Editing a minibinder against a KOW domain-containing protein

The target is a KOW domain-containing protein from Ktedonobacter.

Target sequence: MAEEQLQLGDRVQVIGQWPKGAKGKITRFVNDSSYAESLALVVFDRPHRLKGTVYPSSWYKPGKLQRI

Starting binder sequence: SEDKLFEEIIALLDEMIKEAKGRSSNAVLEKLAKKIIKLAKEMENEEAPEFVKKVKRAVKSFKNRKYRIALVQVLLQDFLDIAEEKEEQ

Computed backbone of the complex, before any changes:
């Protein structure tokens, strides 16, 4: 199980979500009292385009990330 | 068509992300969320109801300015999962 203790600076791969297989580094965590889990900001090794918008980074639930 | 619904929802989610980053009021984000919910309910995809539930829950966190940006991006990712099952290329 790849859910364990992701930390700032970890290199990760996005699992099963857009952009599929993208790699990057975790640079931030945020949380909210209404949600059980934090969210992680992944800065991609290169920016990714979705329908005209370029995303150099995106937010994910930790369960969608695998440490590499 | 469902392709049109998919495109419209992605566009609204993208707009929501931009508005969240721009520090727009909760009311602006709630209005976009209502449009997304309405369109998602018109989808025949069996995963759309769960997505609607996620959007409704996210509205409760729109007052948390940092978290809402992350949350709306997660909503986009979750919606793309639904759409990708139909557009495998």
């Amino acid at each position: 199980m790849a859910e364990e203790q992701l930390q700032l600076g970890d290199r990760v791969q996005v699992i099963g979500q857009w952009p599929k297989g993208a790699k990057g580094k975790i640079t931030r965590f945020v949380n909210d009292s209404s949600y059980a889990e934090s969210l992680a900001l992944v800065v991609f090794d290169r920016p990714h385009r979705l329908k005209g918008t370029v995303y150099p980074s995106s937010w994910y639930k930790p369960g969608k990330l695998q440490r590499i | 068509s469902e392709d049109k619904l998919f495109e419209e929802i992605i566009a609204l989610l993208d707009e929501m992300i931009k508005e969240a980053k721009g520090r727009s009021s909760n009311a602006v984000l709630e209005k976009l969320a209502k449009k997304i919910i309405k369109l998602a309910k018109e989808m025949e995809n069996e995963e759309a109801p769960e997505f609607v539930k996620k959007v409704k829950r996210a509205v409760k966190s729109f007052k948390n300015r940092k978290y809402r940006i992350a949350l709306v991006q997660v909503l986009l990712q979750d919606f793309l999962d639904i759409a990708e099952e139909k557009e495998e290329q």

Every structure and binding outcome described here comes from computational prediction rather than measurement.

Step 1. The binder takes Arg57 to Gln in helix 3, with Ile69 to Ala, Ala70 to Asn and Leu76 to Gln in helix 4. Predicted affinity is far lower. In the starting complex, Arg57 holds the target's Ser34 and Tyr35, Ala70 sits against its Leu39 and Trp59, Ile69 grazes that tryptophan, and Leu76 rests on target Leu50. The variant cannot be placed reliably, so its contacts are unknown, although polar groups facing hydrophobic surface are a plausible cause. The starting sequence remains the working design.

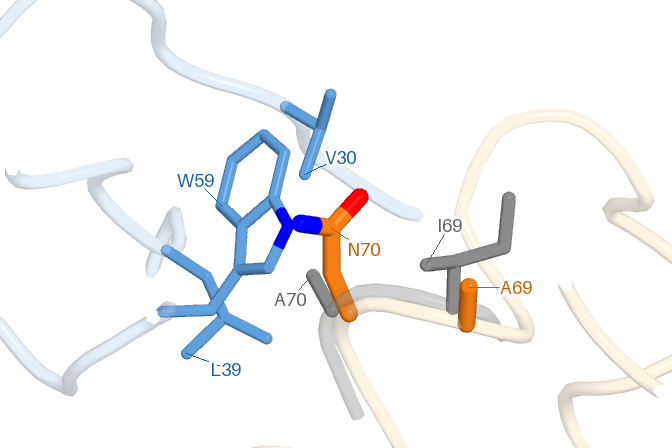
Ala70 to Asn and Ile69 to Ala, overlaid on the earlier pose, with old side chains gray, new ones orange, and target Val30, Leu39 and Trp59 blue. These views use one predicted model apiece and draw its polar contacts as dashes; the text counts only contacts that most of the models share.

Step 2. Gln77 to Asn, in helix 4, is expected to enhance affinity and enters the working design. The shorter amide keeps the hydrogen bond to target Ser58 and the contact with Tyr60, trades Trp18 for Gln17, and adds a hydrogen bond to the Trp59 backbone. Elsewhere, binder Glu7 gains a salt bridge to target Lys51. A better polar fit may contribute, but no one contact is established as the cause.

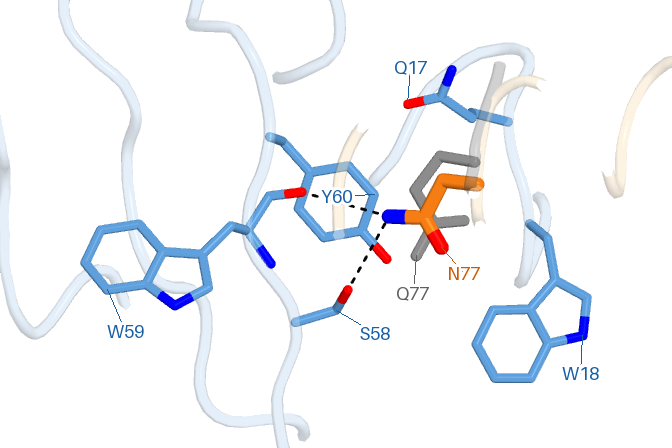
Gln77 to Asn among target Gln17, Trp18, Ser58, Trp59 and Tyr60.

Step 3. Asp14 to Gln in helix 1 comes with Ile69 to Val in helix 4. The pair scores above the working design, and both are carried forward. Gln14 preserves the hydrogen bond to target Tyr55 and adds one to the Leu50 backbone, while binder position 69 only brushes target Trp59 either way. Gln14 looks the likelier contributor, since an amide can donate to a backbone carbonyl and a carboxylate cannot, but this step does not separate the edits.

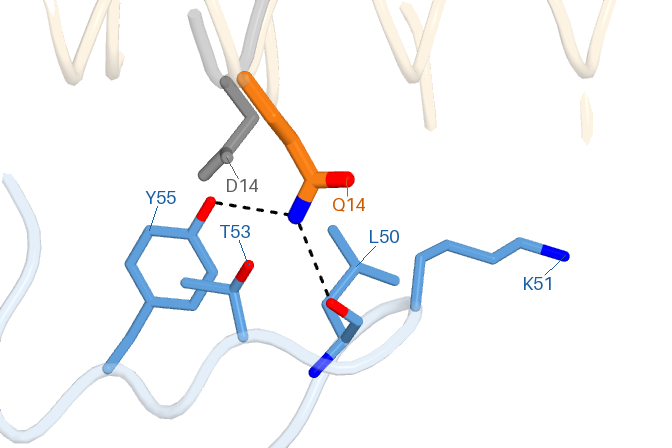
Asp14 to Gln beside target Leu50, Lys51, Thr53 and Tyr55.

Step 4. Ala11 to Asp, in helix 1, leaves predicted affinity essentially unchanged. The alanine has no consistent partner, whereas the aspartate forms a salt bridge with target Lys51. Such pairs often barely repay the cost of shedding water, which may be the case here. Ala11 stays.

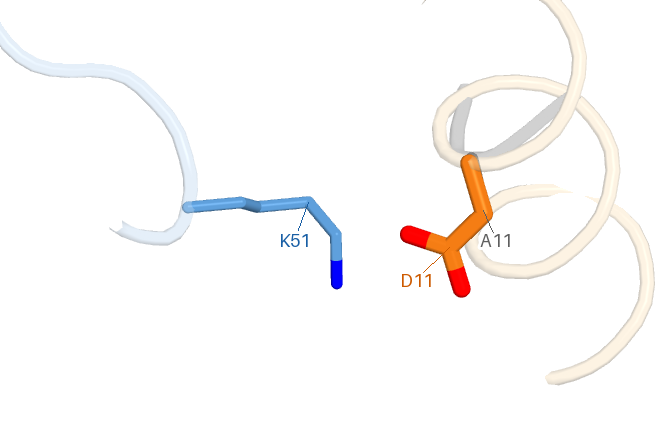
Ala11 to Asp next to target Lys51.

Step 5. With Ser61 to Gly in helix 3, the variant scores level with the working design and is not kept. The hydrogen bond to target Asp32 disappears, leaving a faint touch on Tyr35, and binder Arg57, Ala58 and Asn64 lose hydrogen bonds too. Either these bonds are worth little, or new packing by binder Gln14 and Asn77 offsets them.

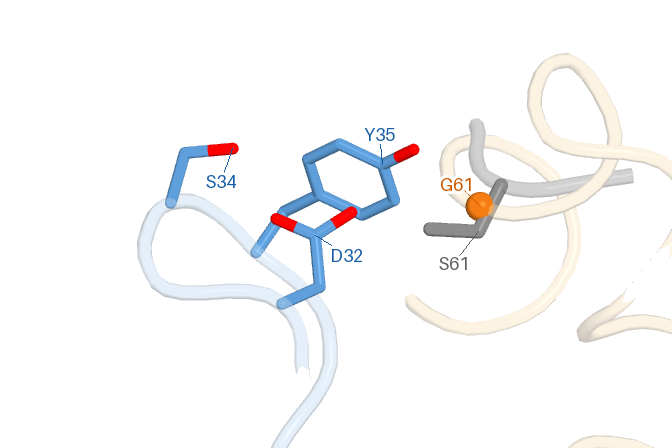
Ser61 to Gly near target Asp32, Ser34 and Tyr35.

Step 6. Arg57 to Ser in helix 3 accompanies Tyr67 to Trp, Leu71 to Tyr and Asp78 to Ser in helix 4. Together they are expected to hurt, and none is retained. Ser57 lets go of target Ser34 and Tyr35, and Ser78 loses the hydrogen bond to target Gln17. Trp67 shifts from the target's Tyr35 and Leu39 toward Arg28, Phe29 and Trp59, while Tyr71 adds a hydrogen bond to target Asp32. The short serines may give up more than the larger rings recover, but the blame cannot be assigned.

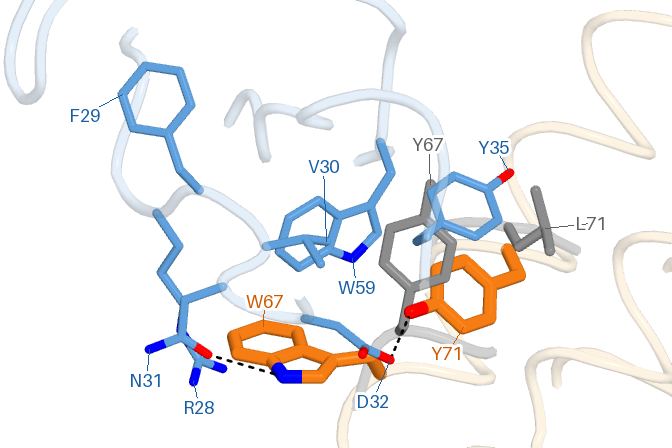
Tyr67 to Trp and Leu71 to Tyr, with target Arg28 through Asp32, Tyr35 and Trp59.

Step 7. Asn77 to Glu, in helix 4, is expected to make little difference. Glutamate keeps the hydrogen bond to target Ser58 and lies against Tyr60, but loses the bond to the Trp59 backbone. That backbone bond therefore seems dispensable, and side-chain length alone cannot explain step 2. The working design keeps Asn77.

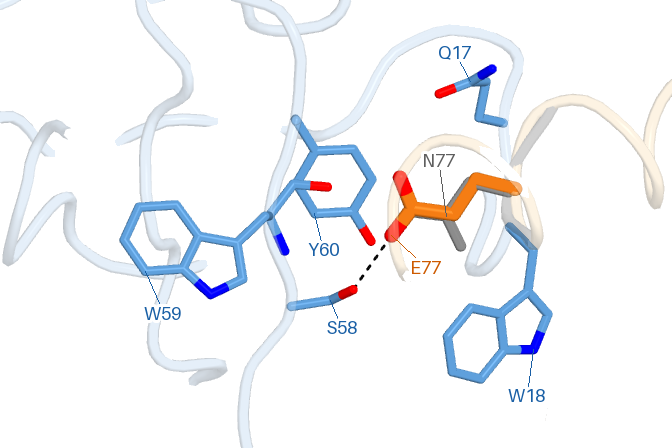
Asn77 to Glu among target Gln17, Trp18, Ser58, Trp59 and Tyr60.

Step 8. Tyr67 to Leu and Glu84 to Phe alter opposite ends of helix 4. Predicted affinity holds about steady, and neither edit is adopted. Leu67 still reaches target Val30 and Asp32 but no longer Asn31, Tyr35 or Leu39. Phe84 exchanges a salt bridge with target Lys20 for contact with Trp18. The aromatic contact might compensate for the losses, or both positions may simply be tolerant.

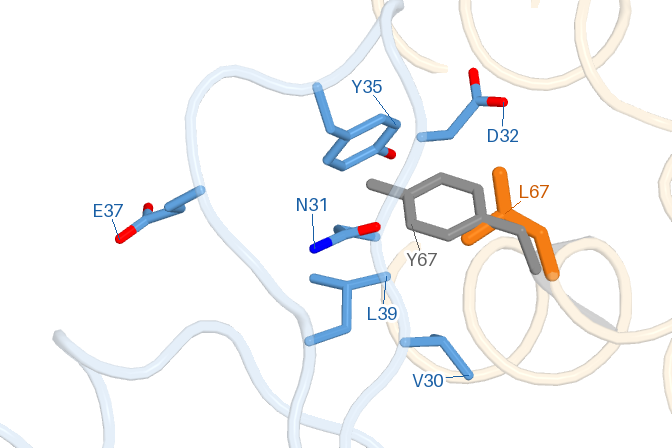
Tyr67 to Leu, with target Val30, Asn31, Asp32, Tyr35 and Leu39.

Step 9. Ala70 to Ile and Glu84 to Tyr, both in helix 4, are predicted to destabilize the complex greatly and are discarded. Ile70 adds target Val30 to its neighbours Leu39 and Trp59, yet binder Arg57, Ala58 and Ser61 lose hydrogen bonds to the target. Tyr84 gives up the salt bridge to target Lys20 for glancing contacts. Since step 8 tolerates an aromatic at 84, suspicion falls on the branched isoleucine, which may wedge the surfaces apart.

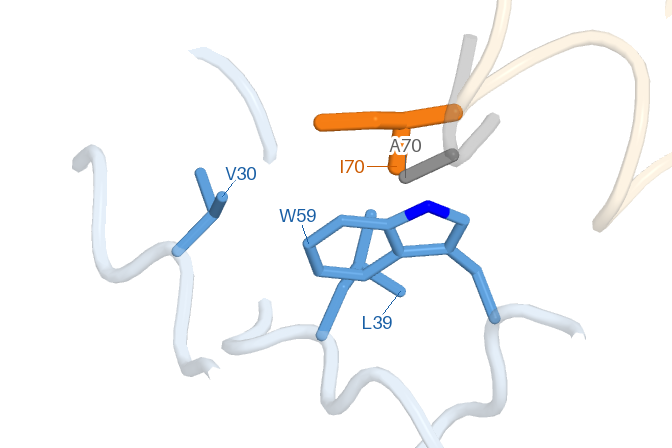
Ala70 to Ile against target Val30, Leu39 and Trp59.

Step 10. Ile17 to Thr in helix 1 and Gln73 to Arg in helix 4 score below the working design, which stands. Position 17 only skims target Tyr55 before and after. Arg73 keeps the hydrogen bond to target Ser58, swaps the backbone bond from Trp59 to Ser57, and lies along Tyr55, Ser58 and Trp59. The contacts do not explain the decline; partly burying a charge, or weakening the binder's own packing with threonine, could be responsible.

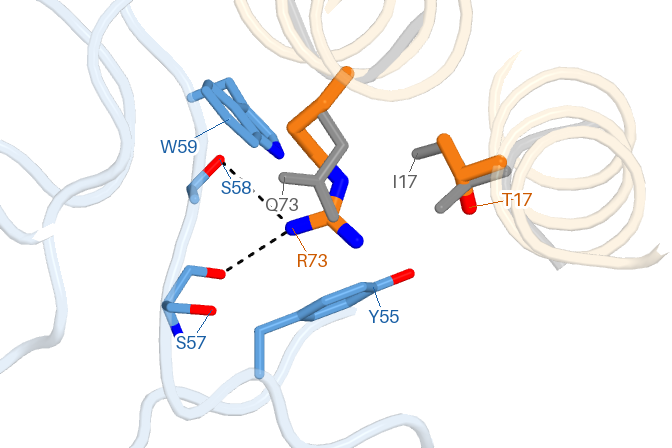
Gln73 to Arg and Ile17 to Thr, with target Tyr55, Ser57, Ser58 and Trp59.

Step 11. Helix 4 takes Val74 to Lys and Glu84 to Leu, a combination expected to reduce affinity. Lys74 loses the valine's contacts with target Trp59 and Tyr60 and brings a positive charge close to target Lys61. Leu84 leaves target Lys20 for Trp18, much as phenylalanine does in step 8. Lost hydrophobic packing and repulsion at 74 are thus the more likely cause. Neither edit is kept.

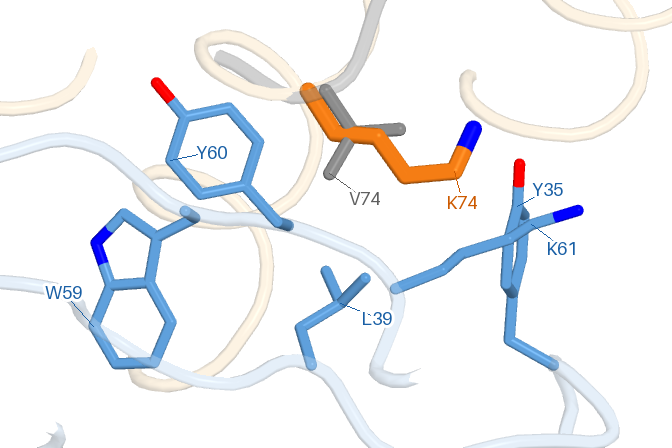
Val74 to Lys near target Leu39, Trp59, Tyr60 and Lys61.

Step 12. Asp81 to Ser, in helix 4, is expected neither to help nor to hurt. Aspartate lies against target Gln17 and hydrogen-bonds to it, whereas serine scarcely reaches Gly16 and Gln17. The interaction apparently contributes little, perhaps because water can replace it. Asp81 remains.

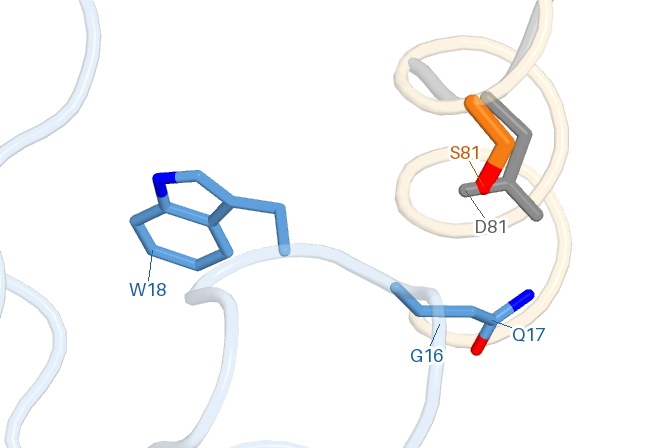
Asp81 to Ser beside target Gly16, Gln17 and Trp18.

Step 13. After Gln14 to Glu in helix 1, predicted affinity is lower, so Gln14 stays. Glutamate hydrogen-bonds to target Thr53 and Tyr55 but loses the Leu50 backbone. The two side chains have nearly the same shape, which suggests that this site prefers a neutral hydrogen-bond donor to an acid. That also fits the move away from aspartate in step 3.

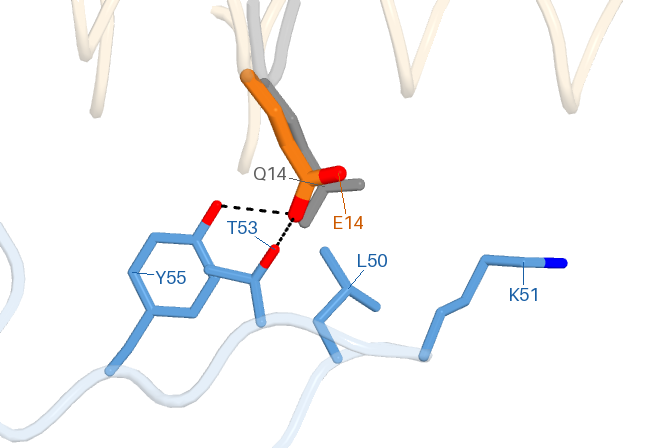
Gln14 to Glu beside target Leu50, Lys51, Thr53 and Tyr55.

Step 14. Ala70 to Pro, near the start of helix 4, scores about the same as the working design and is set aside. Proline stays on target Trp59 but leaves Leu39, and binder Arg57 and Ala58 loosen their hold on target Ser34 and Tyr35. Proline is compact and least disruptive in a helix's opening turn, which may be why it is tolerated.

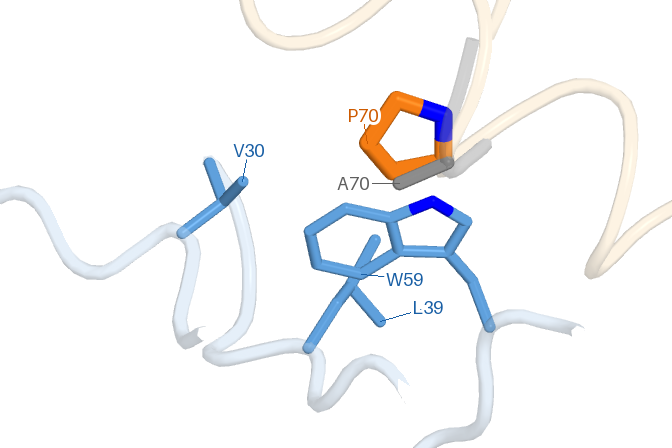
Ala70 to Pro, with target Val30, Leu39 and Trp59.

Step 15. Tyr67 to Leu and Ala70 to Pro now come together in helix 4, with no appreciable change in predicted affinity. Leu67 again covers only target Val30 and Asp32, while Pro70 meets target Val30 and Trp59. With no Phe84 present to compensate, this strengthens the inference that the broad footprint of Tyr67 is not essential. The working design is unchanged.

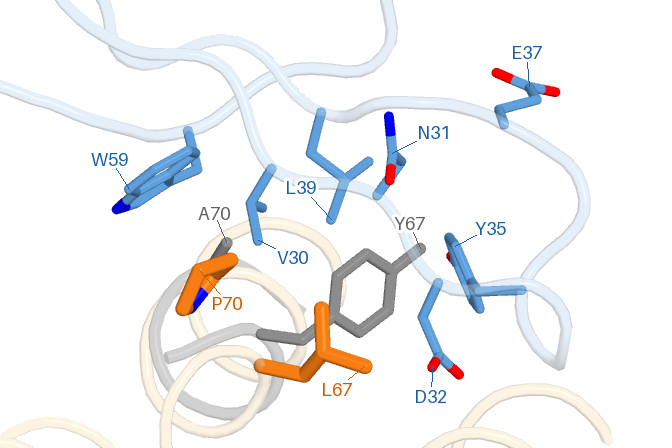
Tyr67 to Leu and Ala70 to Pro, with target Val30, Asp32, Tyr35, Leu39 and Trp59.

Step 16. A stretch of helix 4 changes at once: Ala70 to Pro, Leu71 to Tyr, Val72 to Ala and Gln73 to Phe. The set is predicted to stabilize the complex, and all four join the working design. Pro70 touches target Val30 as well as Leu39 and Trp59. Tyr71 moves from target Tyr35 to Asp32 and Leu39, hydrogen-bonding to Asp32 and Glu37. Phe73 gives up hydrogen bonds to target Ser58 and Trp59 and lays its ring against Tyr55, Ser58 and Trp59. Position 72 has no lasting target contact either way. The new aromatics are plausible contributors, since proline alone is neutral, but neither is tested by itself, and Tyr71 also appears in the lower-scoring step 6.

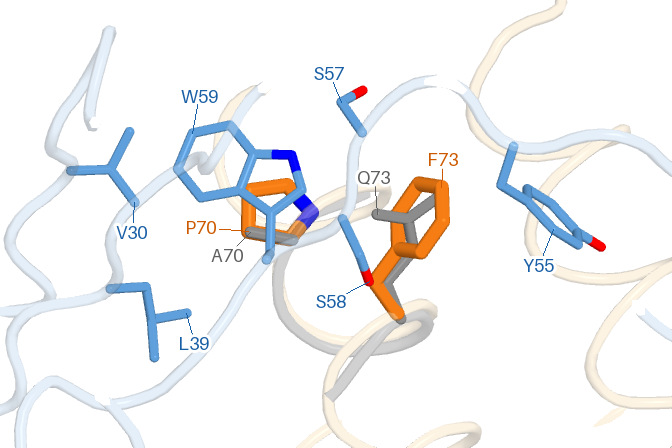
Gln73 to Phe and Ala70 to Pro, with target Val30, Leu39, Tyr55, Ser58 and Trp59.

Step 17. Ser61 to Ile in helix 3 is combined with Pro70 to Phe, Asn77 to Met and Asp81 to Tyr in helix 4. The variant scores far below the working design and is dropped. Ile61 loses the hydrogen bond to target Asp32, Met77 those to target Ser58 and Trp59, and Tyr81 the one to target Gln17. Phe70 puts a much larger group against the same neighbours as proline. Steps 5 and 12 suggest that the bonds at 61 and 81 are expendable, pointing to crowding at 70 or lost polarity at 77, though added bulk elsewhere could also matter.

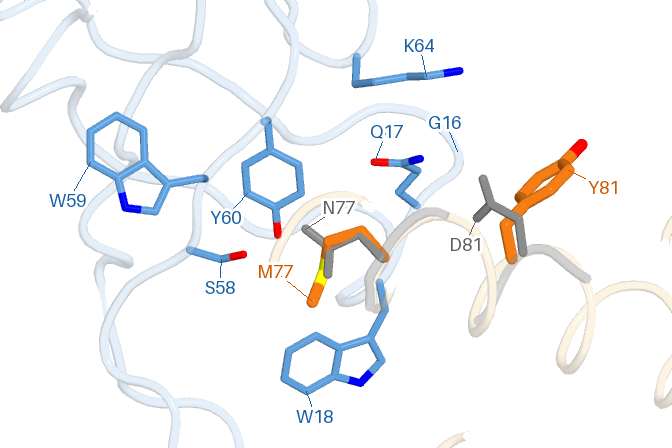
Asn77 to Met and Asp81 to Tyr, with target Gly16, Gln17, Trp18, Ser58, Trp59 and Tyr60.

Step 18. Asp81 to Asn, in helix 4, has a negligible effect on predicted affinity and is not taken up. The amide loses the hydrogen bond to target Gln17 and makes only light contact with Gly16, Gln17 and Lys20. As with serine, this suggests that neither the charge nor the bond matters much here.

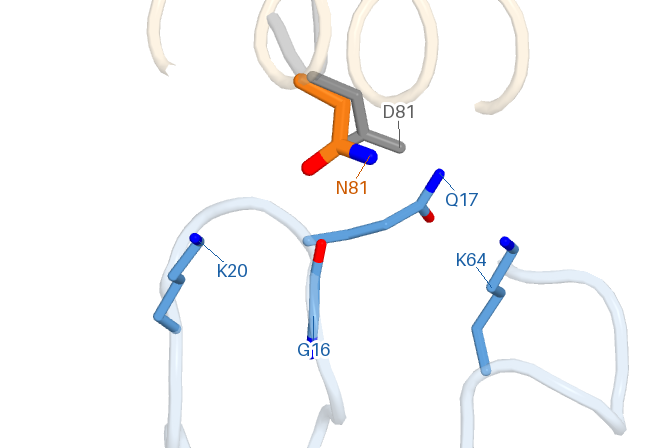
Asp81 to Asn near target Gly16, Gln17, Lys20 and Lys64.

The best design overall is the one from step 16, with a predicted affinity far above that of the start and a confidently modelled interface. It carries Asp14 to Gln, Ile69 to Val, Ala70 to Pro, Leu71 to Tyr, Val72 to Ala, Gln73 to Phe and Gln77 to Asn.

Final binder sequence: SEDKLFEEIIALLQEMIKEAKGRSSNAVLEKLAKKIIKLAKEMENEEAPEFVKKVKRAVKSFKNRKYRVPYAFVLLNDFLDIAEEKEEQ

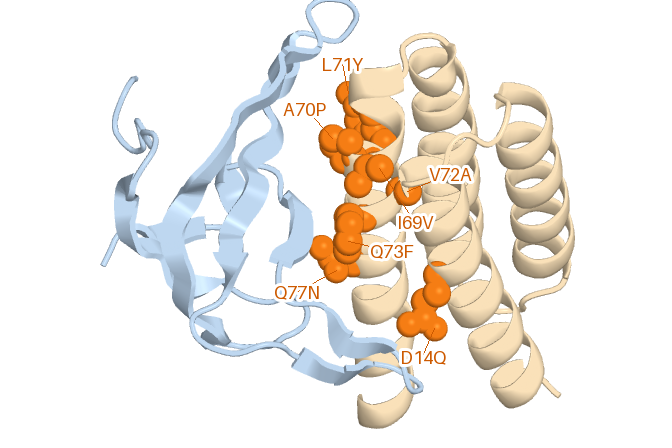
The whole final complex, with the target pale blue, the binder pale orange, and side chains that differ from the start as orange spheres.

Against this target, the predictions favor a binder whose helix 4 covers the hydrophobic surface around target Leu39, Trp59 and Tyr60. That means a compact alanine or proline at binder position 70 and a nonpolar residue such as valine at 74. The best combination adds phenylalanine at 73, against target Tyr55 and Trp59, and tyrosine at 71, reaching target Asp32 and Glu37, though their separate worth is unknown. Binder Leu76 and Leu80 extend the packing toward target Leu50 and Trp18.

Among polar residues, the predictions favor glutamine at binder position 14, bonding to target Tyr55 and the Leu50 backbone, and asparagine or glutamate at 77, facing target Ser58. Binder positions 11, 61, 67, 81 and 84 each accept some substitution with little predicted effect. The predictions argue against an acid at 14 and, less certainly because those edits come in groups, against bulky side chains at 70, positive charge at 73 or 74, and a nonpolar residue at 77.